# Two Helices on an Acidic, Aromatic Surface: A Minibinder for a DUF4298 Domain

## The site and the starting interface

How does a small protein hold a surface that is both strongly acidic and dotted with aromatic rings? The target, a DUF4298 domain-containing protein from Peptoniphilaceae, poses that problem. Its site carries the acids D42, D52, D55, D58, E71, D72 and D76, and among them lie Y45, W50, F51 and Y75. Charge alone can answer the acids, but the rings call for nonpolar or aromatic contact, and the two needs meet within a few residues of each other.

Target sequence: MNRNERVAAMEEILNDHSRAVAEFKEALAAFEKAQDAFDVLDRYYSSQDWFDDVDAYDEGEITVDCGVLTEDAVYDLIGDNYEMAKEMIRLANAILQKH

Starting binder, an 80-residue minibinder: NALEEARRKLFRSIEHFIYIIEQYKARAPPERRALYQRKIEEVERFGERVRNATEEEARRAVKWLRREVKAFLKEVEEAQ

Here is the predicted structure of the unmutated complex.
Amino acid sequence: MNRNERVAAMEEILNDHSRAVAEFKEALAAFEKAQDAFDVLDRYYSSQDWFDDVDAYDEGEITVDCGVLTEDAVYDLIGDNYEMAKEMIRLANAILQKH
Amino acid sequence: NALEEARRKLFRSIEHFIYIIEQYKARAPPERRALYQRKIEEVERFGERVRNATEEEARRAVKWLRREVKAFLKEVEEAQ
Repeated sequence: MNRNERVAAMEEILNDHSRAVAEFKEALAAFEKAQDAFDVLDRYYSSQDWFDDVDAYDEGEITVDCGVLTEDAVYDLIGDNYEMAKEMIRLANAILQKH
Repeated sequence: NALEEARRKLFRSIEHFIYIIEQYKARAPPERRALYQRKIEEVERFGERVRNATEEEARRAVKWLRREVKAFLKEVEEAQ
């Protein structure tokens, strides 16, 4: 690889990684901001209200989109949220240990 | 198939109950944590007992579990 080819290759890596950092920063901020609303959903899922609303659904009383009342939707999202936290810890450890 | 789906819903309902009890255990003072842990183990033993539930048994168990969760929630609210 000649000098110009080496510089061009490094410039491409610089630009690609800079974009990756910017995109992750935005996604991370959005994910953090969404945690309060998620906590509300989590509390609902563990409340009398969720079970009462499932009963109402079984009786045909729910007229809106109600995927939230399925047995899987909130449970799986709780798991996804937790797995994302573990992935962030794993990646942070990997990056920090390179020095 | 219908049997596998009914069992899947039953297993998820058991997981849901355990998740709820774990949240109360995590917030409980140390002297009450053993009570919640014993309840978790009771629900886990129920799960083992119904591992081979028929389709009808699994559907009835799901409805029964939902009532048990409501009773648990009422009980823990009254204890506060």

All structures here are models, and whether a replacement strengthens, weakens or preserves binding is likewise a computed judgement, not a measurement.

Two binder helices make the starting interface. On helix 1, R8 and R12 form salt bridges with target acids E71, D72 and D76, while E5 sits near E71 with the same charge. Further along, H16 meets Y45, W50 and F51, Y19 hydrogen-bonds to D42, and I20 lies against S46 and F51. On helix 3, R66, V69, K70 and L73 cover F51 and its neighbors. Each round below changes the template, meaning the best design so far.

## Helix 1 beside E71, D72 and Y75

The first round joins two helix 1 replacements, E5F + E15D. In simulations of the complex with the target, this variant is predicted to bind as favorably as the template, which stays unchanged. Binder E5 had its negative charge close to target E71; F5 removes that charge but finds no lasting contact of its own. D15 keeps E15's contact with Y75. Binder R66 also gains a salt bridge with E71, yet the contacts do not show why the total comes out level.

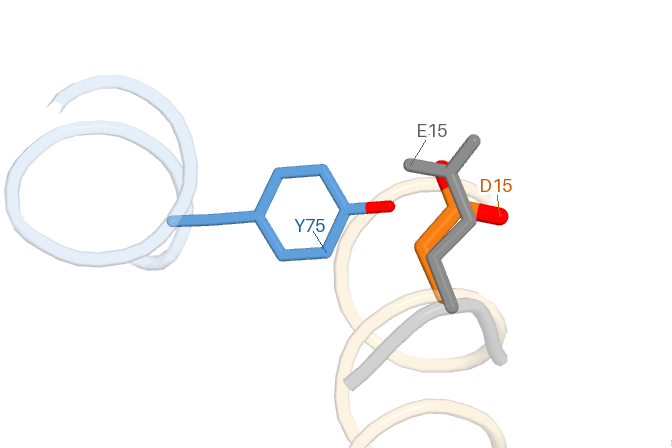
Close-up of E15D beside target residue Y75, with the old side chain gray, the new one orange and the target blue. Each close-up shows one of several predicted models, with close polar atoms joined by dashes; the text counts only contacts that most of the models share.

The next round changes one helix 1 residue that faces the acids. In terms of predicted binding, R12Y is an improvement over the template, and Y12 is carried forward. R12 had salt bridges with D72 and D76 and lay against E71 and Y75. Y12 gives up the charge pairs but touches all four residues and hydrogen-bonds to D76. A likely reason is that an aromatic ring with a polar hydroxyl suits both Y75 and the acids around it.

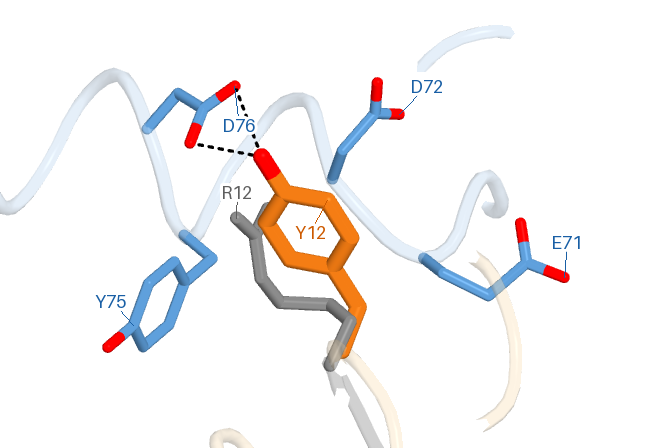
Close-up of R12Y among target residues E71, D72, Y75 and D76.

Variant Y12N + Y19M on the binder follows; its predicted affinity is greatly decreased relative to the template. Y12 had the contacts just described, and Y19, further along helix 1, had a hydrogen bond to D42 and contact with Y45 and I78. Neither new side chain can be placed reliably in the model. Losing two aromatic residues at once may explain the drop, though the round cannot divide the blame between them.

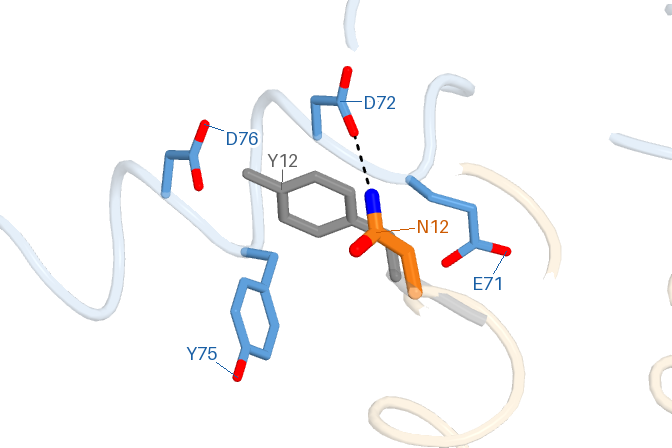
Close-up of Y12N among target residues E71, D72, Y75 and D76.

S13M + E78A pairs a helix 1 position with one on helix 3. Judged against the template, this variant's predicted hold on the target is firmer, and both replacements are kept. S13 made only marginal contact with E71, whereas M13 reaches F51. Position 78 has no lasting target contact before or after. The added nonpolar contact with F51 is a plausible source of the gain, but E78A was not tested separately. R66 now pairs with D55 instead of E71, and R8 gains a salt bridge with E71.

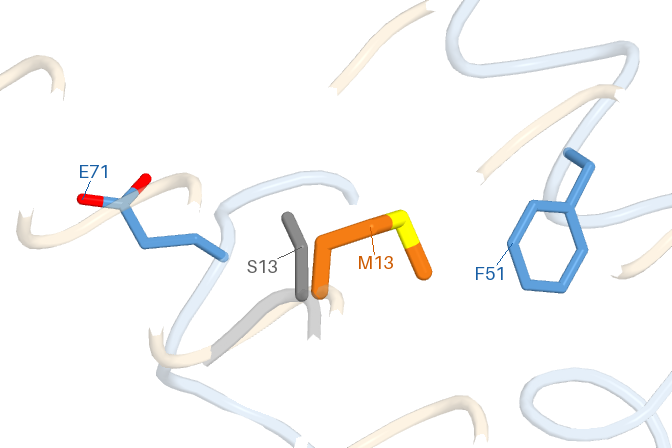
Close-up of S13M near target residues F51 and E71.

## Helix 3 and the F51 neighborhood

K70N + L73T alters two neighboring contacts on helix 3. In simulations of the complex with the target, the variant is predicted to bind far less favorably than the template. K70 had salt bridges with D52 and D55, a hydrogen bond from its own backbone to Q48, and contact with Q48, F51 and D52. N70 keeps only the contact with Q48. L73 had rested against S47 and Q48; T73 has no steady partner. The loss of positive charge beside two acids probably contributes, but the shorter side chain at 73 could matter as well.

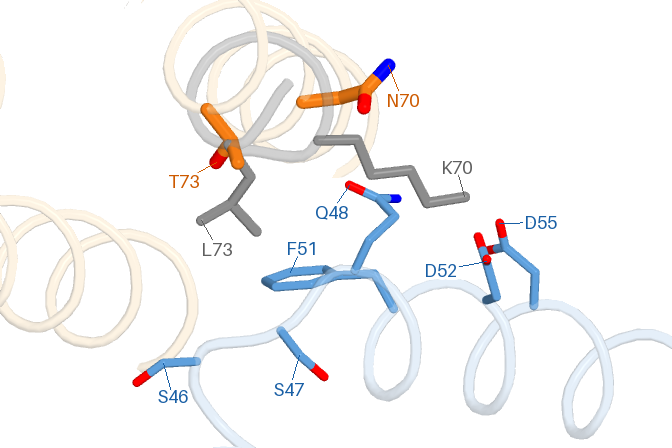
Close-up of K70N and L73T near target residues S46, S47, Q48, F51, D52 and D55.

Back on helix 1, a single replacement tests the nonpolar residue next to F51. In terms of predicted binding, I20R is a large step backward from the template. I20 lies against S46 and F51, while the modelled R20 has no dependable position. The likely cause is that a long, charged side chain is a poor substitute for a compact nonpolar one at this contact, even with acids elsewhere on the surface.

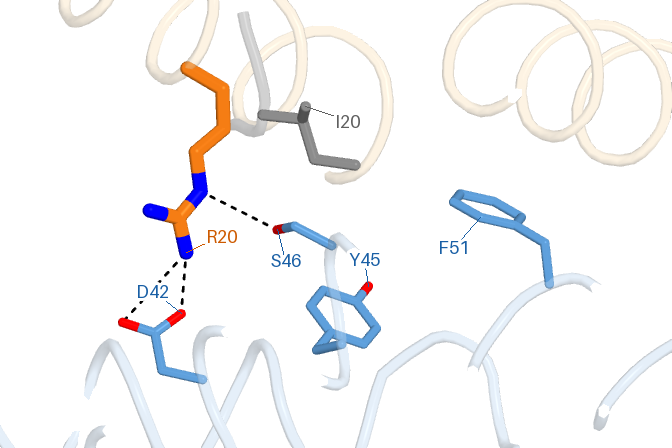
Close-up of I20R near target residues D42, Y45, S46 and F51.

Variant R8T + Y12W on the binder changes two helix 1 residues at the acidic end; its predicted affinity is greatly decreased relative to the template. R8 had salt bridges with E71 and D72, and T8 has no steady contact. W12 still meets E71, D72 and Y75, but it loses both contact and hydrogen bond with D76. The lost charge pairs at position 8 offer one plausible reason; the larger ring at 12 may be another.

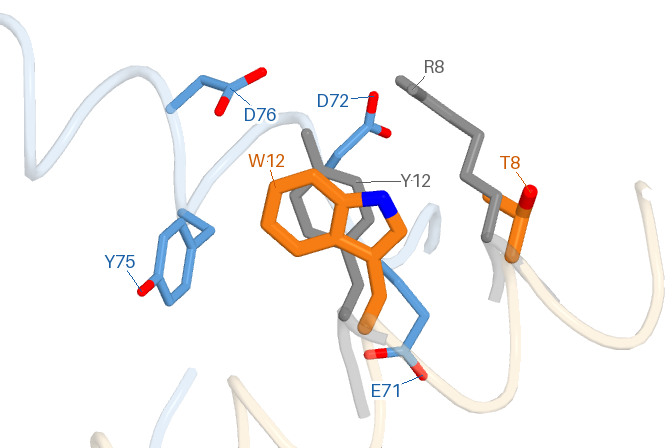
Close-up of R8T and Y12W among target residues E71, D72, Y75 and D76.

R66F replaces a charged helix 3 residue with an aromatic one. Judged against the template, the variant's predicted hold on the target is neither firmer nor looser, so R66 remains. R66 had salt bridges with D55 and D58 and contact with F51 and V54. F66 gives up the charge pairs, keeps F51 and V54, and also touches D55. Aromatic contact may make up for the lost charge here. Nearby, L73 gains contact with F51, Y19 gains contact with D42, and K70 loses its contact with D52.

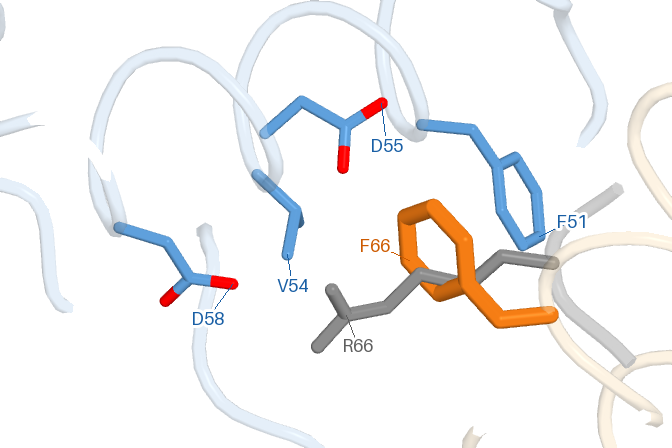
Close-up of R66F near target residues F51, V54, D55 and D58.

## Both helices across the site

Y12R + V69N changes one residue on each helix. In simulations of the complex with the target, the variant is predicted to bind far less favorably than the template. R12 recovers salt bridges with D72 and D76 and still meets E71 and Y75; N69 still touches F51, as V69 did. The direct contacts therefore look respectable. Around them, E15 loses its hydrogen bond to Y75, and K70 loses its backbone hydrogen bond to Q48. A polar side chain against F51 may be costly, but the contacts do not settle the matter.

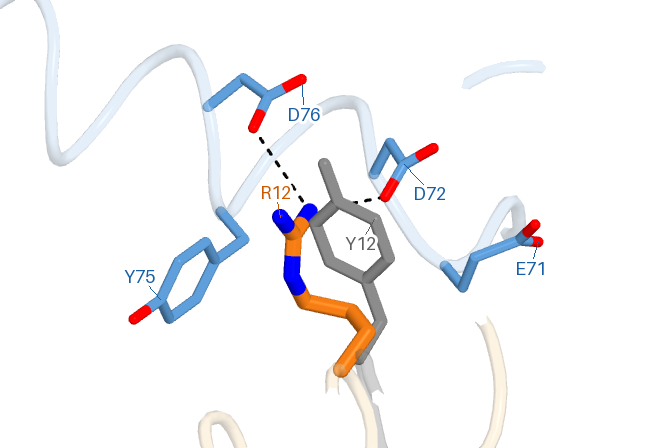
Close-up of Y12R among target residues E71, D72, Y75 and D76.

L73V + K74R stays on helix 3. In terms of predicted binding, it is a step backward from the template. L73 had contact with S47 and Q48, and V73 retains only Q48. Position 74 makes only marginal contact with Q48, whether lysine or arginine. The smaller side chain at 73 is the likelier reason, though the two replacements were not separated.

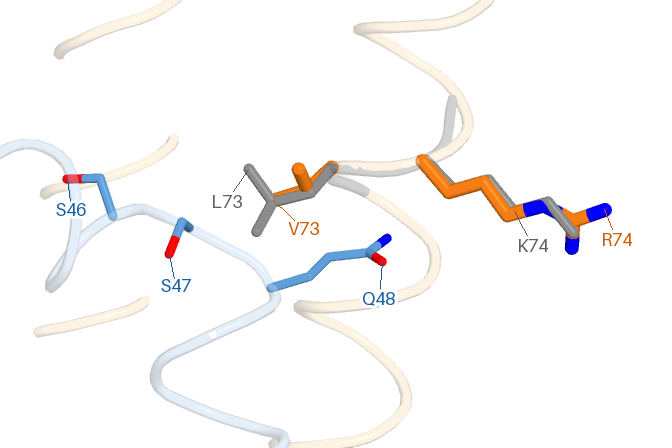
Close-up of L73V and K74R near target residues S46, S47 and Q48.

Variant R8A + Y12N on the binder returns to the acidic end of helix 1; its predicted affinity is greatly decreased relative to the template. A8 has none of R8's salt bridges with E71 and D72. N12 retains little more than a brush with E71, where Y12 had met four residues. Two side chains that engaged the acids are cut short together, which plausibly accounts for the fall. On helix 3, R66 also loses its salt bridge with D55.

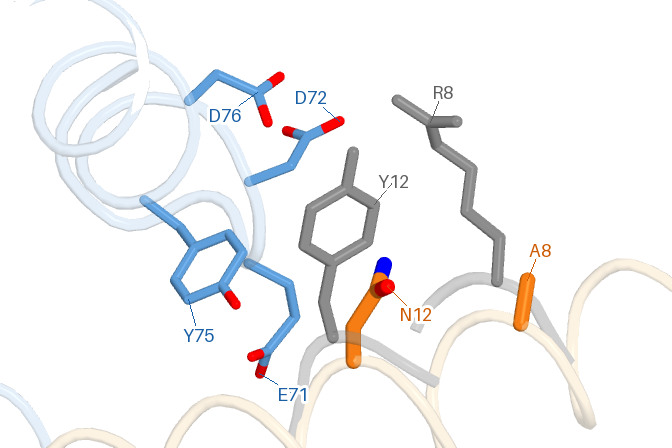
Close-up of R8A and Y12N among target residues E71, D72, Y75 and D76.

Y12R + H16R places two arginines on helix 1. Judged against the template, the variant's predicted hold on the target is much looser. R12 has salt bridges with D72 and D76 and contact with Y75. R16 keeps a hydrogen bond to Y45 and contact with Y45 and W50, but loses H16's contact with F51 and its side chain's hydrogen bond to the backbone of Y45. M13 loses F51 too, and E15 loses Y75. Reduced contact with the target's rings may outweigh the new charge pairs.

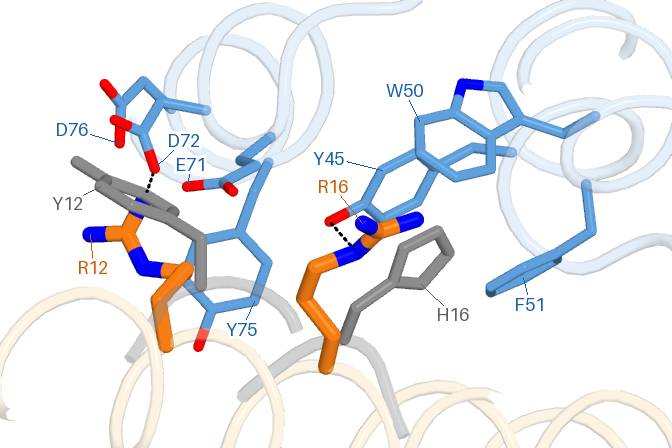
Close-up of Y12R and H16R near target residues Y45, W50, F51, E71, D72, Y75 and D76.

E15H + K70E changes a residue on each helix. In simulations of the complex with the target, the variant is predicted to bind far less favorably than the template. H15 keeps contact with Y75 without E15's hydrogen bond. E70 hydrogen-bonds to Q48, but its negative charge now sits near D52 and D55, where K70 had formed salt bridges. That charge reversal is the most plausible reason for the loss, although E15H may contribute.

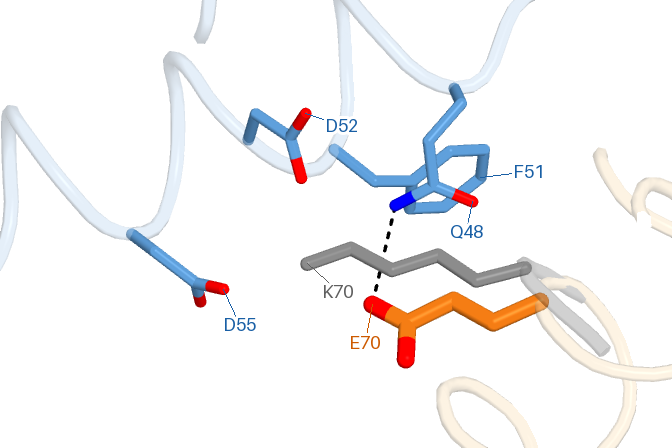
Close-up of K70E near target residues Q48, F51, D52 and D55.

## Helix 1 from Y75 to D42

E15R + Y19L changes two helix 1 residues. In terms of predicted binding, it is neither a gain nor a loss relative to the template, which stands. R15 still lies against Y75 but lacks E15's hydrogen bond. L19 gives up the hydrogen bond to D42 and the contacts with Y45 and I78, and meets Y75 instead. These losses would suggest a weaker complex, so the contacts alone do not explain the level result; one replacement may offset the other.

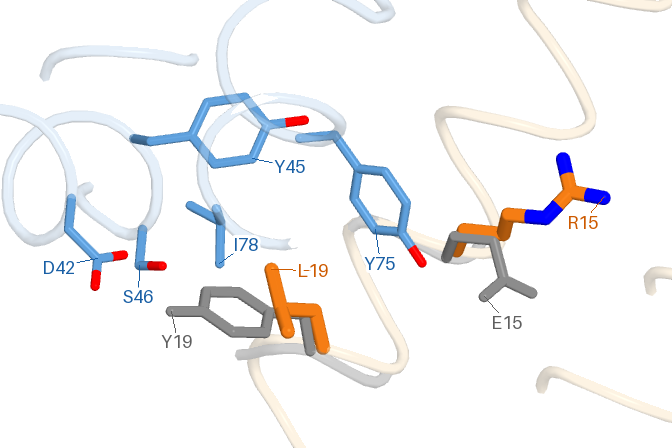
Close-up of E15R and Y19L near target residues D42, Y45, S46, Y75 and I78.

Variant E15L + Q23K on the binder also spans this stretch; its predicted affinity is increased relative to the template, and both replacements are carried forward. L15 keeps contact with Y75 while losing the hydrogen bond. Q23 had only a glancing contact with D42; K23 forms a salt bridge with it, and also hydrogen-bonds to S46 and lies against it. Opposite charges at D42 are a likely source of the gain, with L15's share unresolved.

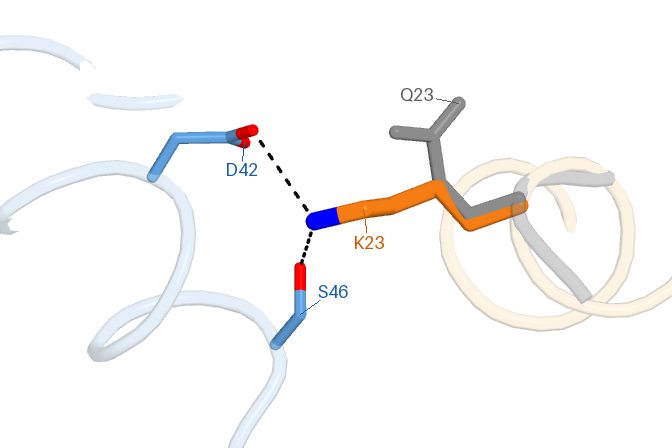
Close-up of Q23K near target residues D42 and S46.

Y12L + L15A trims two side chains near Y75. Judged against the template, the variant's predicted hold on the target is much looser. L12 still meets E71 and D72 but loses Y75, D76 and the hydrogen bond to D76. A15 retains contact with Y75. The loss of Y12's ring and hydroxyl is a reasonable explanation, though the smaller side chain at 15 may add to it.

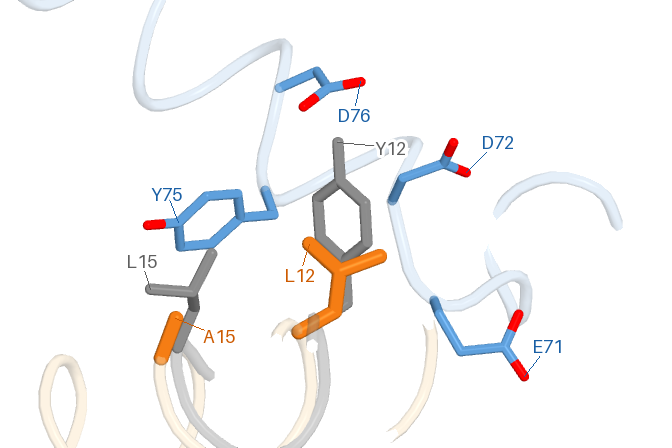
Close-up of Y12L and L15A among target residues E71, D72, Y75 and D76.

## The binder's loops and helix 3 at F51

N1S + T54S changes two loop residues. In simulations of the complex with the target, the variant is predicted to bind as favorably as the template, so nothing is carried forward. Neither position has a steady target contact before or after, and small polar replacements away from the interface would be expected to matter little.

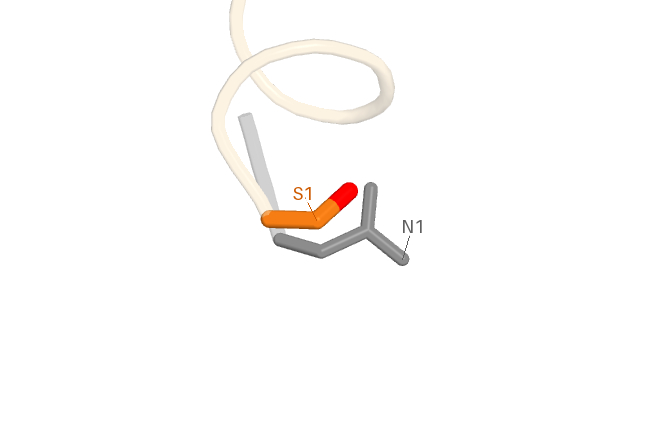
Close-up of N1S, with no target residue near enough to be drawn.

V69A shortens the helix 3 side chain against F51. In terms of predicted binding, it is neither a gain nor a loss relative to the template, and V69 stays. A69 keeps the F51 contact. L73 gains contact with S46 and F51, and E77 gains a hydrogen bond to Q48, while K70 loses its backbone hydrogen bond to the same residue. These gains may compensate for the smaller side chain.

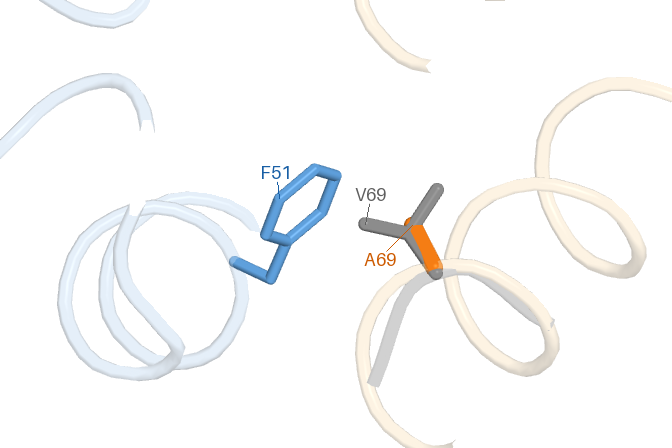
Close-up of V69A near target residue F51.

Variant V69I + K70N on the binder changes adjacent helix 3 residues; its predicted affinity is decreased relative to the template. I69 still meets F51. N70 hydrogen-bonds to Q48 through both side chain and backbone, but it loses K70's salt bridges with D52 and D55 and its contact with F51. The missing positive charge is a plausible reason. M13 also loses F51, and R66 loses V54 and its salt bridge with D58, so I69 cannot be cleared.

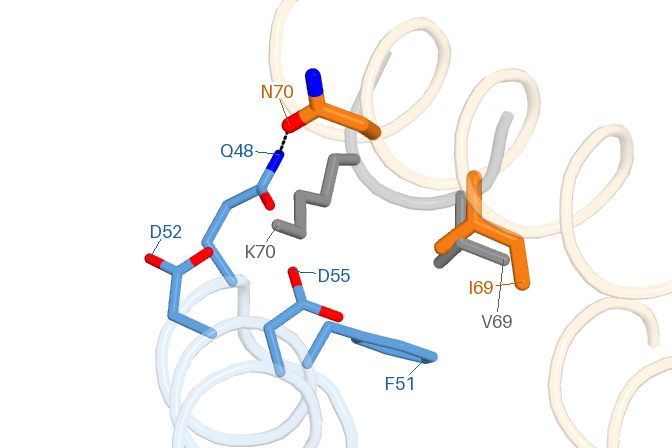
Close-up of V69I and K70N near target residues Q48, F51, D52 and D55.

The best design overall is therefore the template that came out of E15L + Q23K. It carries R12Y, S13M, E15L, Q23K and E78A, and its predicted binding is far better than that of the starting design.

Best design: NALEEARRKLFYMILHFIYIIEKYKARAPPERRALYQRKIEEVERFGERVRNATEEEARRAVKWLRREVKAFLKEVEAAQ

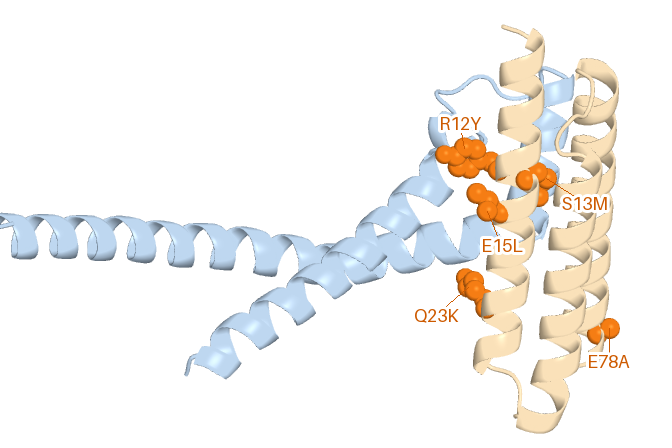
The whole final complex, with the target pale blue, the binder pale orange and the side chains that differ from the start shown as orange spheres.

## What this target wants from a binder

The predictions favor a binder that answers the acids with well-placed positive charge and keeps nonpolar or aromatic contact for the rings. On helix 1, tyrosine at 12 has the strongest support: it improves on arginine when changed alone. Asparagine, tryptophan, arginine and leucine at 12 all appear in later losing rounds, though always with a second replacement. Arginine at 8 seems worth keeping for E71 and D72, but its losses always coincided with changes at 12. Methionine at 13 and lysine at 23 add contacts with F51 and D42, each in a paired gain.

I20 should stay nonpolar; arginine there fails on its own. Histidine at 16 suits Y45, W50 and F51, although its one replacement was paired. Position 15 keeps its contact with Y75 through every side chain tried, so its exact identity looks less critical. Position 19 is ambiguous: leucine comes out level in one pair, and methionine belongs to a losing one.

On helix 3, the predictions favor lysine at 70, facing D52 and D55; asparagine and glutamate there occur only in losing pairs. Leucine at 73 looks preferable to threonine or valine, with the same caution. Position 66 accepts arginine or phenylalanine, and 69 accepts valine or alanine, while asparagine and isoleucine at 69 remain unresolved. Above all, the predictions advise against placing negative charge beside D52 and D55, burying a charge in place of I20, or assuming that an extra salt bridge will repay lost contact with the rings.